# Fitting a minibinder to a basic protein surface

How does a small protein grip a surface crowded with lysines and arginines? Their charged tips can pair with acids but are also well served by water, while their carbon stems and the aromatic rings among them offer nonpolar surface. This mixed site belongs to a group II intron maturase-specific domain-containing protein from Desulfobacter.

Target sequence: MRRSPRSGKWYPHTEPSKRSVERIKATVKRLTHRRRTPISVPNLIDEINYAIQGWSAYFHYKHSTKVLARVKWFTEERVRKHLCVRHKVRTRTNGYKRFSTDFLYNKLYLYRIPTYAKWKRA

The starting binder is an acidic, helical protein of 94 residues: DEDDDEFWDEFDDEWDEMLDEVDEIMEEAEEIADRFILIAVQSEGEKGLKKLFRQYKKKMDEEFGPYPDVYENYDEFKEDYKNDEEFRKYFRNQ

Computed backbone of the complex, before any changes:
Amino acid sequence: MRRSPRSGKWYPHTEPSKRSVERIKATVKRLTHRRRTPISVPNLIDEINYAIQGWSAYFHYKHSTKVLARVKWFTEERVRKHLCVRHKVRTRTNGYKRFSTDFLYNKLYLYRIPTYAKWKRA
Amino acid sequence: DEDDDEFWDEFDDEWDEMLDEVDEIMEEAEEIADRFILIAVQSEGEKGLKKLFRQYKKKMDEEFGPYPDVYENYDEFKEDYKNDEEFRKYFRNQ
């Protein structure tokens, strides 16, 4: 662990440890396992959102941008893969077309983990 | 045929393996960027930092291609350098 968040120098908030990152990745992997296709997509997304919102709540995006971006990307990919298996979409190329990043966030309401958000990504 | 459990097990496993590999590559890319920041600070100040960002983007495009970058533009890269005094001190003291 780097500097205490109380010091106010580098990290006024707790930064994710390697162990914490591995735990959230394991949680997302478990929630998106293909045996969970009987669970409705809205309920699946709710479970994922609860986990990643809770995990990201303590981090200042400015000092954790790289780690948050990796977890954000990992989550997007796991959800996309789960949807491909669930809906019998047999190629990744078609998976990206059908379950685009826009679809995940704007149609399924996946929680958008805050990263270095000042520059626009629409 | 499309309900073949063996096909979907392989599809799932192959995608998982690719995700794990890309995650490791992204972590390594973060370490490389940190080293380049140190070199730029020691050699050329802000001019060196802009040059470093261009080299970083070129290297990321060559090694990681279709995968998302941690920094998409120079202003993001500069913001981390500019606003994190302990980050700058850490690299200067190495």

All structures and effects on binding described here are computed predictions, not laboratory measurements. Each trial alters the best design so far and is compared with it. Changed residues always belong to the binder, and changes carry forward only where stated.

## Trial 1: Val70 to Thr, Glu86 to Phe

The pair scores about level with the starting design. The binder shifts, and loop position 70 gives up target Lys66 to brush target Tyr116. Position 86, in helix 3, finds no lasting partner with either side chain.

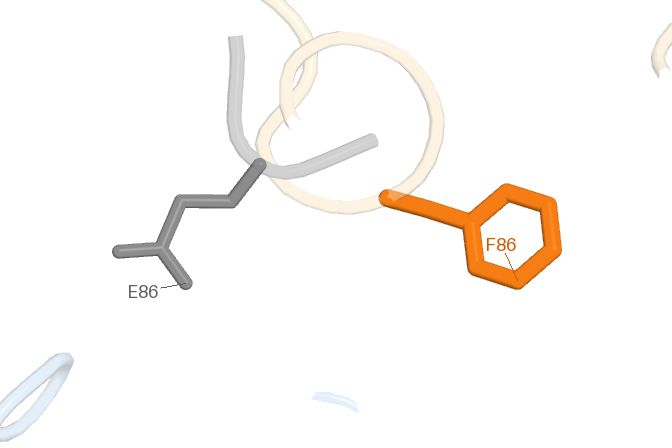
Glu86 to Phe, old side chain gray and new orange; target residues, blue in close-ups, are too distant to appear here. Throughout, dashed lines are the polar contacts of just the one model drawn; some don't hold up in repeat predictions, and the text doesn't count them.

## Trial 2: Asp9 to Trp, Val70 to Gln

These changes score far below the start, and the variant cannot be placed reliably. Asp9, in helix 1, forms a salt bridge with target Arg34 that tryptophan cannot make. That loss is a plausible cause, though Gln70 may contribute.

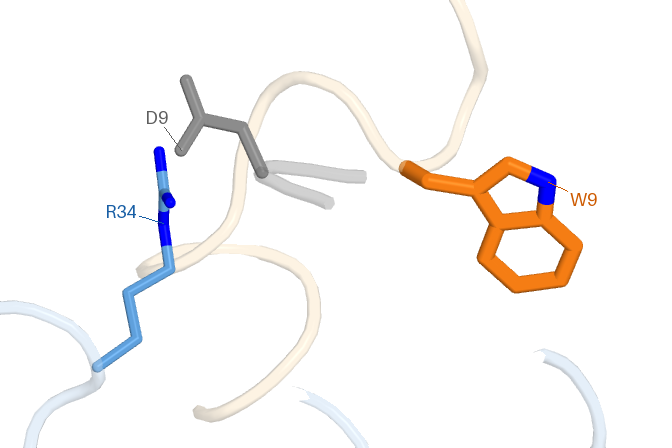
Asp9 to Trp, overlaid on the earlier pose beside target Arg34.

## Trial 3: Val70 to Trp, Glu86 to Lys

This variant roughly ties with the start. The bulky Trp70 rests against target Lys66 as valine does, and Lys86 stays unengaged. Binder Asp69 gains a salt bridge to target Lys72, without evident benefit.

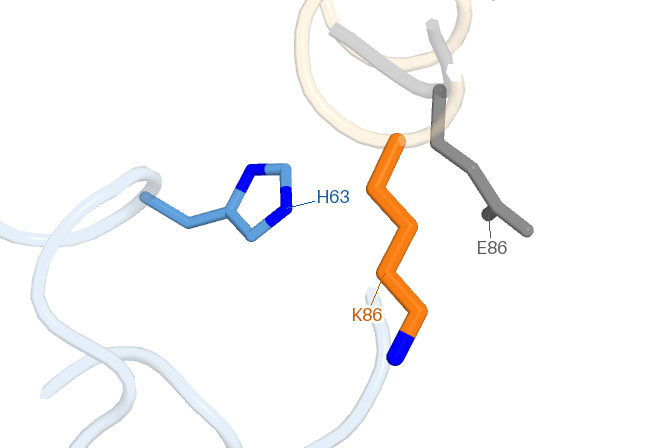
Glu86 to Lys, with target His63.

## Trial 4: Leu19 to Lys, Glu30 to Asp

Together these score far below the start, leaving no dependable binding arrangement. In helix 1, Leu19 lies against target Trp73, Glu77 and Arg78, while Glu30 pairs with target Arg70. Lysine probably brings charge where nonpolar packing is preferred, and the shorter aspartate may struggle to reach its partner.

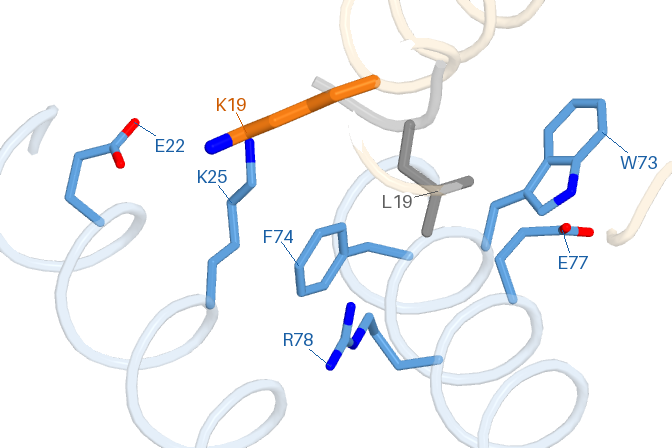
Leu19 to Lys among target Trp73, Phe74, Glu77 and Arg78.

## Trial 5: Asp16 to Arg, Glu86 to Met

The result scores below the start, and its placement is uncertain. Asp16 in helix 1 bridges target Arg78 and Lys81, so arginine likely turns attraction into repulsion. Glu86 has no stable contact to lose.

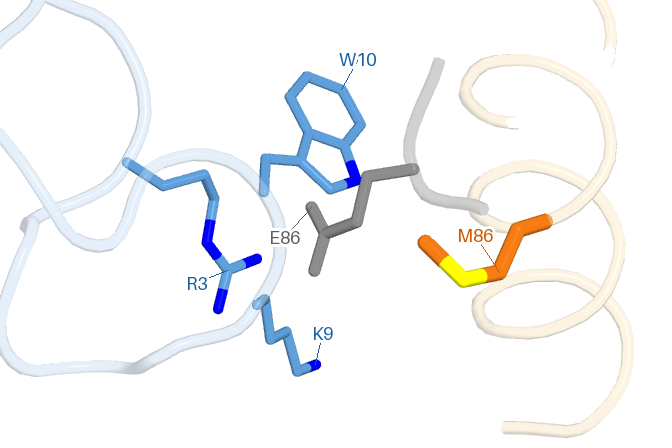
Glu86 to Met, overlaid on the earlier pose near target Arg3, Lys9 and Trp10.

## Trial 6: Phe11 to Tyr, Asp12 to Glu

This helix 1 pair scores above the start, and both changes carry forward. Tyr11 keeps the ring against target Cys84, Val85, Arg90 and Thr91, adding a hydrogen bond to the backbone of target Val89. Glu12, one carbon longer, retains the salt bridge to target Lys81, adds one to Arg34 and reaches Val85. Either change could account for the gain.

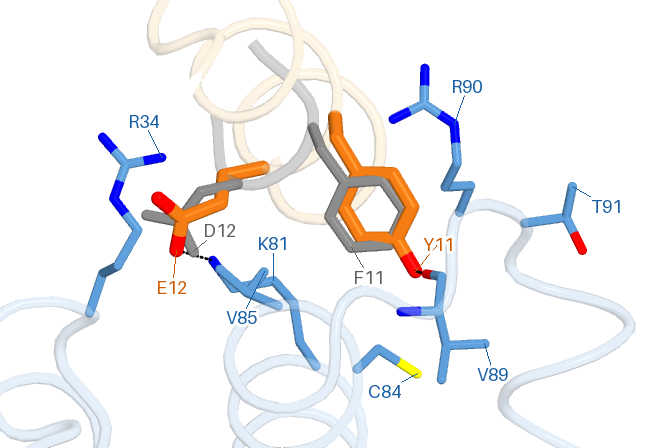
Phe11 to Tyr and Asp12 to Glu, with target Arg34, Lys81, Val85 and Val89.

## Trial 7: Phe87 to His

Histidine scores above the best design so far and is kept. Phe87 in helix 3 only grazes target His63, and His87 has no persistent contact, so the benefit seems indirect. The binder shifts: its Tyr71 and Glu79 meet target Lys66 and Tyr116 respectively, and its Asp80 leaves that tyrosine for a salt bridge with the lysine.

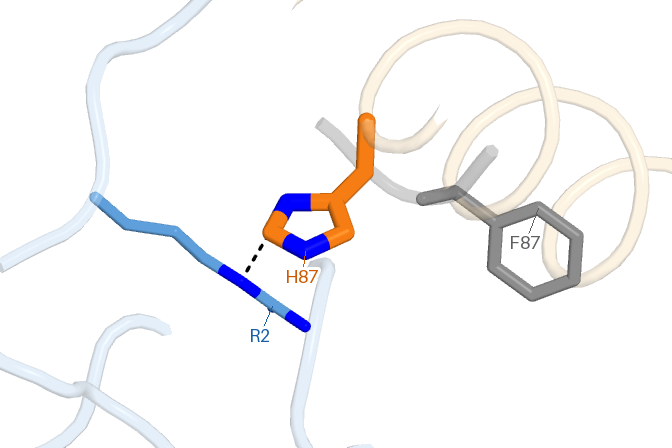
Phe87 to His, with target Arg2.

## Trial 8: Tyr11 to Met

Methionine scores far below tyrosine. It merely skims target Val85, giving up the ring's broad packing and the backbone hydrogen bond. Binder Trp15 also loses its hydrogen bond to target Glu77. A flexible hydrophobic chain apparently cannot stand in for a flat ring here.

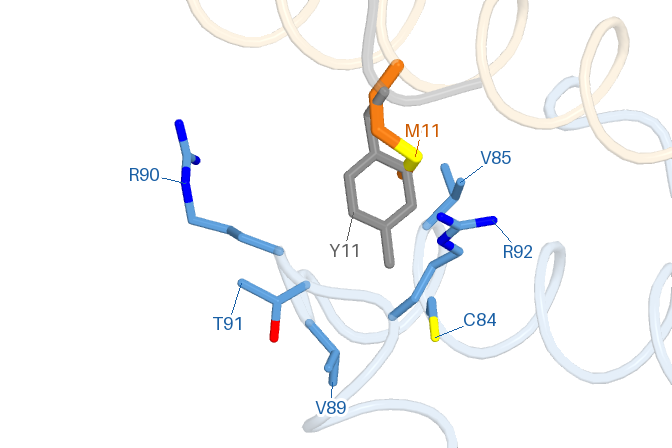
Tyr11 to Met beside target Cys84, Val85, Val89 and Arg90.

## Trial 9: Tyr11 to Gly

Glycine scores far below the best design so far, with no reliable placement. Removing the side chain leaves nothing to cover target Cys84, Val85, Arg90 and Thr91, and glycine may also loosen helix 1.

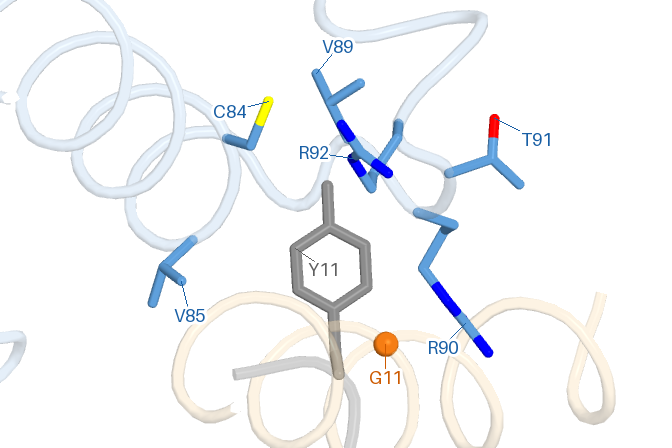
Tyr11 to Gly beside target Cys84, Val85, Arg90 and Thr91.

## Trial 10: Asp9 to Tyr, Glu12 to Gly

The pair scores far below the best design so far, and the modelled complex becomes uncertain. Both acids that pair with target Arg34 disappear, along with Glu12's bridge to target Lys81. Lost charge pairing is a likely explanation, though the two effects cannot be separated.

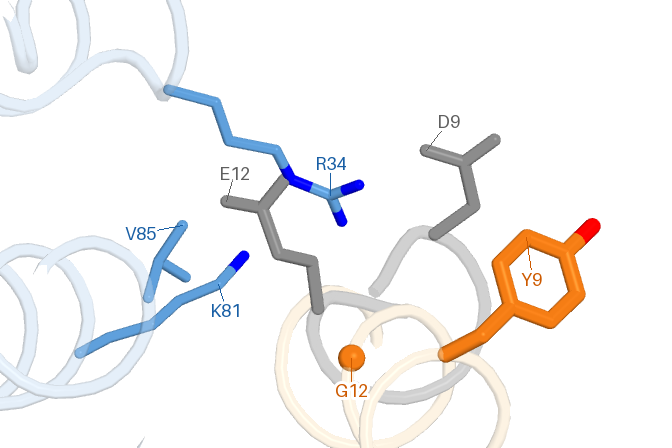
Asp9 to Tyr and Glu12 to Gly, with target Arg34, Lys81 and Val85.

## Trial 11: Tyr11 to Leu, Glu79 to Tyr

This variant scores below the best design so far. Leu11 only brushes target Arg90, and in the shifted complex binder Trp15 loses its hydrogen bond to target Glu77. In helix 3, position 79 trades target Tyr116 for Ala117 and Trp119. The loss again fits a need for a ring at binder position 11.

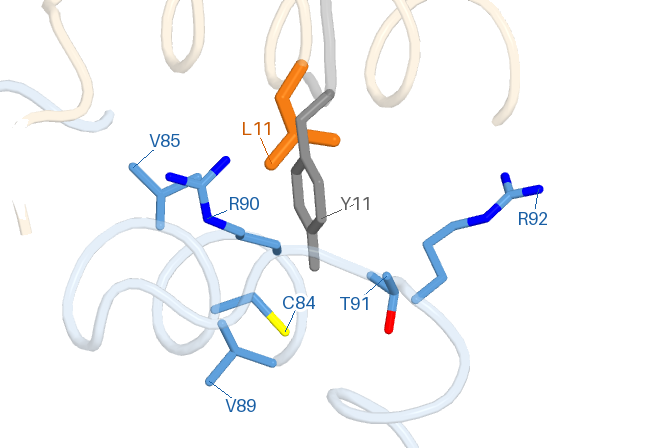
Tyr11 to Leu beside target Cys84, Val85 and Arg90.

## Trial 12: Val70 to Met, Glu79 to Thr, Glu86 to Arg

The trio scores below the best design so far. Contacts do not explain why: Met70 still meets target Lys66, Thr79 still meets target Tyr116, and position 86 remains free. A less negative binder may be less attracted to this basic surface.

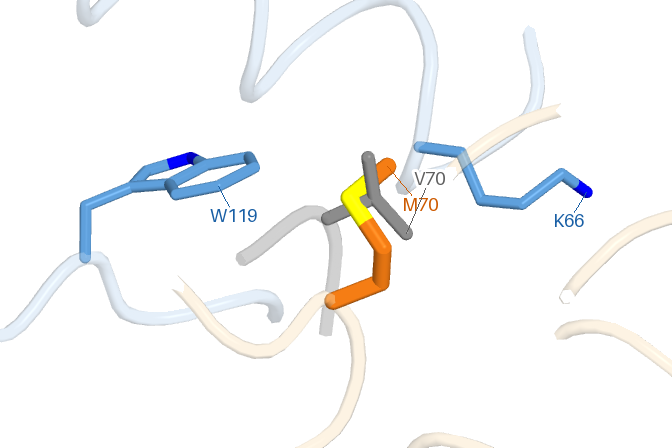
Val70 to Met, with target Lys66 and Trp119.

## Trial 13: Asp23 to Val, Glu72 to Leu, Glu79 to Arg

These score about even with the best design so far. Val23 in helix 1 forfeits salt bridges to target Lys25 and Arg70, and loop residue Leu72 forfeits one to target Lys118. Arg79 stays on target Tyr116. A shift brings binder Met26, Ala29 and Glu30 against target Trp119, perhaps compensating.

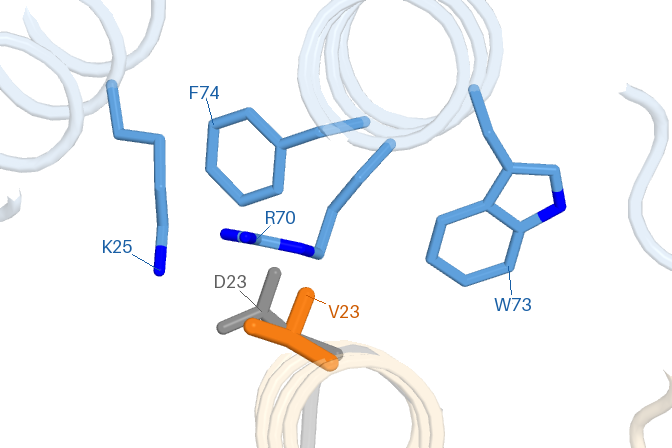
Asp23 to Val among target Lys25, Arg70, Trp73 and Phe74.

## Trial 14: Asp16 to Phe, Asp80 to Glu, Asn83 to Ser

The combination scores far below the best design so far and yields no trustworthy arrangement. Phenylalanine cannot replace Asp16's salt bridges to target Arg78 and Lys81, a probable cost. Lengthening Asp80 may also disturb its pairing with target Lys66, whereas Asn83 has no regular partner at this stage.

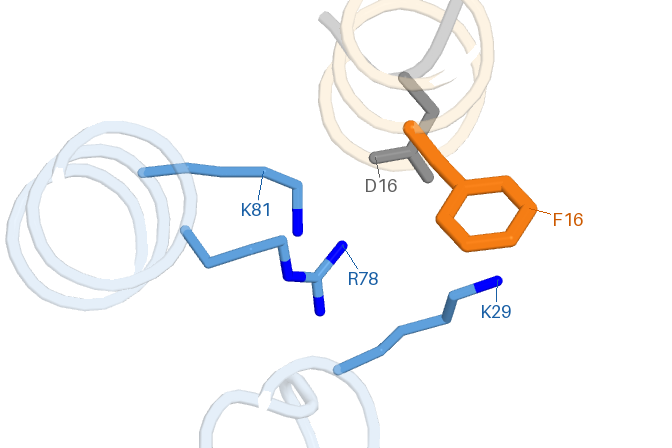
Asp16 to Phe near target Lys29, Arg78 and Lys81.

## Trial 15: Glu14 to Asp, Pro68 to Leu

The pair scores roughly level with the best design so far. Either acid at position 14 in helix 1 scarcely reaches target Arg92. As the binder shifts, loop position 68 moves from target Trp73 to Trp119, possibly an even exchange of nonpolar contacts.

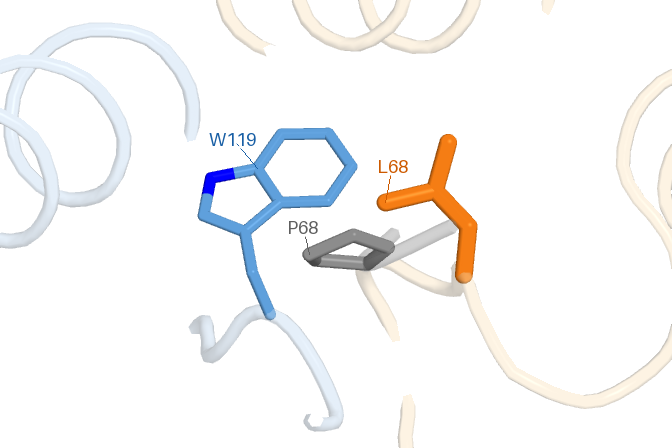
Pro68 to Leu, with target Trp119.

## Trial 16: Met18 to Phe, Asp34 to Gln, Glu79 to Gly

Together these score above the best design so far, and all three carry forward. In helix 1, Phe18 keeps methionine's partners, target Trp73 and Arg92, whose flat groups may suit a ring. Gln34 replaces a salt bridge to target Lys66 with a hydrogen bond and packing. Gly79 lets go of target Tyr116, while binder Asp80 gains a hydrogen bond to target Lys66's backbone. No single change can be credited.

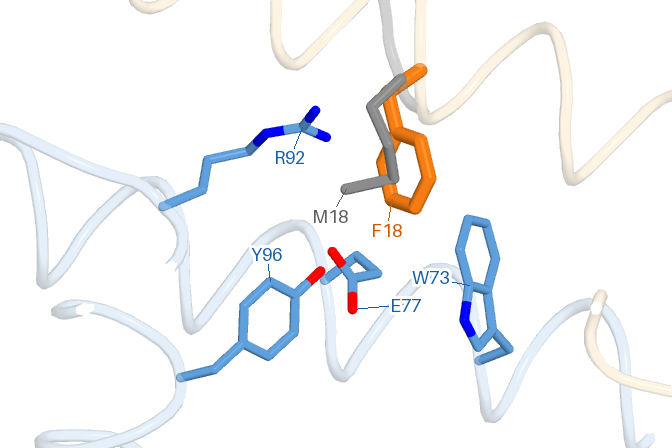
Met18 to Phe among target Trp73, Glu77, Arg92 and Tyr96.

## Trial 17: Asp9 to Arg, Phe18 to Glu, Glu27 to Lys

This helix 1 set scores below the best design so far. Arg9 loses the salt bridge to target Arg34, and Lys27 keeps contact with target Arg70 but now shares its charge. Glu18 pairs with target Arg92 at the expense of packing on Trp73. Repulsion and lost packing may both matter.

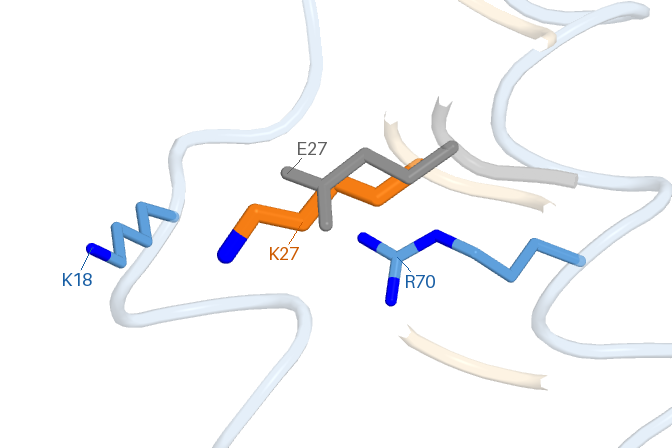
Glu27 to Lys, with target Lys18 and Arg70.

## Trial 18: Leu19 to Ile, Glu76 to Asp

These score above the best design so far, and both are kept. Ile19 stays against target Trp73 and Glu77 but exchanges Arg78 for Phe74, plausibly a better nonpolar fit. In helix 3, the shorter Asp76 retains target Thr65, releases Thr115 and Tyr116, and hydrogen bonds to the backbone of Ala117. Their separate contributions are unknown.

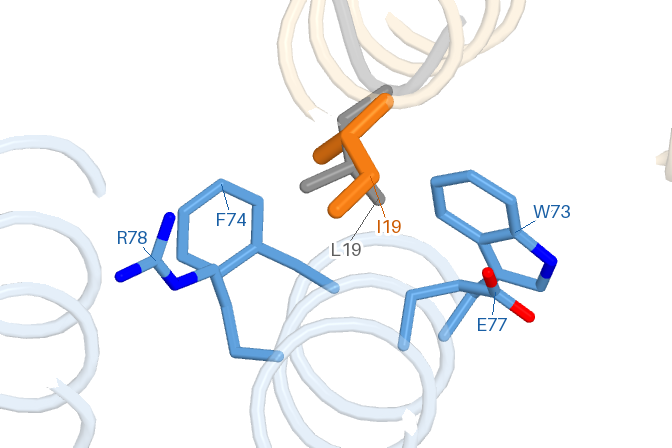
Leu19 to Ile among target Trp73, Phe74, Glu77 and Arg78.

## What the predictions favor

The design from trial 18 is the overall best, scoring far above the start with a confidently predicted interface: DEDDDEFWDEYEDEWDEFIDEVDEIMEEAEEIAQRFILIAVQSEGEKGLKKLFRQYKKKMDEEFGPYPDVYENYDDFKGDYKNDEEHRKYFRNQ

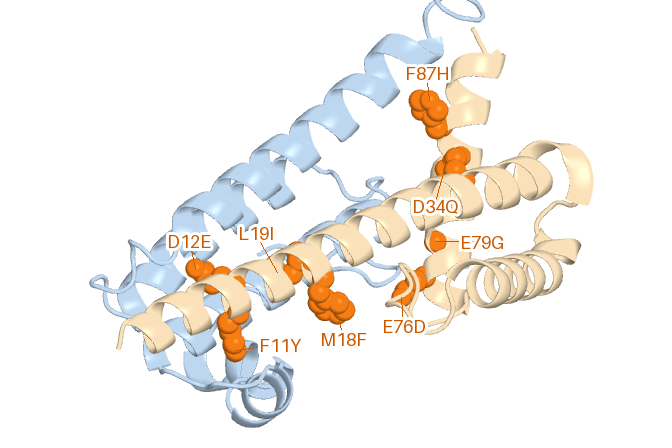
The final complex, target pale blue and binder pale orange, with side chains that differ from the start as orange spheres.

The predictions favor an interface carried by a nonpolar stripe along binder helix 1. Trp8, Tyr11 and Trp15 cover the region around target Cys84, Val85 and Arg90, while Phe18, Ile19, Val22 and Met26 gather around target Trp73. The most direct evidence is for an aromatic ring at position 11; positions 8, 15, 22 and 26 are supported by contacts alone.

Beside that stripe, they favor acids at binder positions 9, 12 and 16, facing target Arg34, Arg78 and Lys81. Helix 3 adds hydrogen bonds to the target backbone through Asp76 and Asp80, and does better with histidine than phenylalanine at 87. The loop appears more tolerant.

The predictions argue against removing the ring at 11 and, on the evidence of combined changes, against putting charge at 18 or 19 or replacing the acids at 9, 12 and 16 with neutral or basic side chains.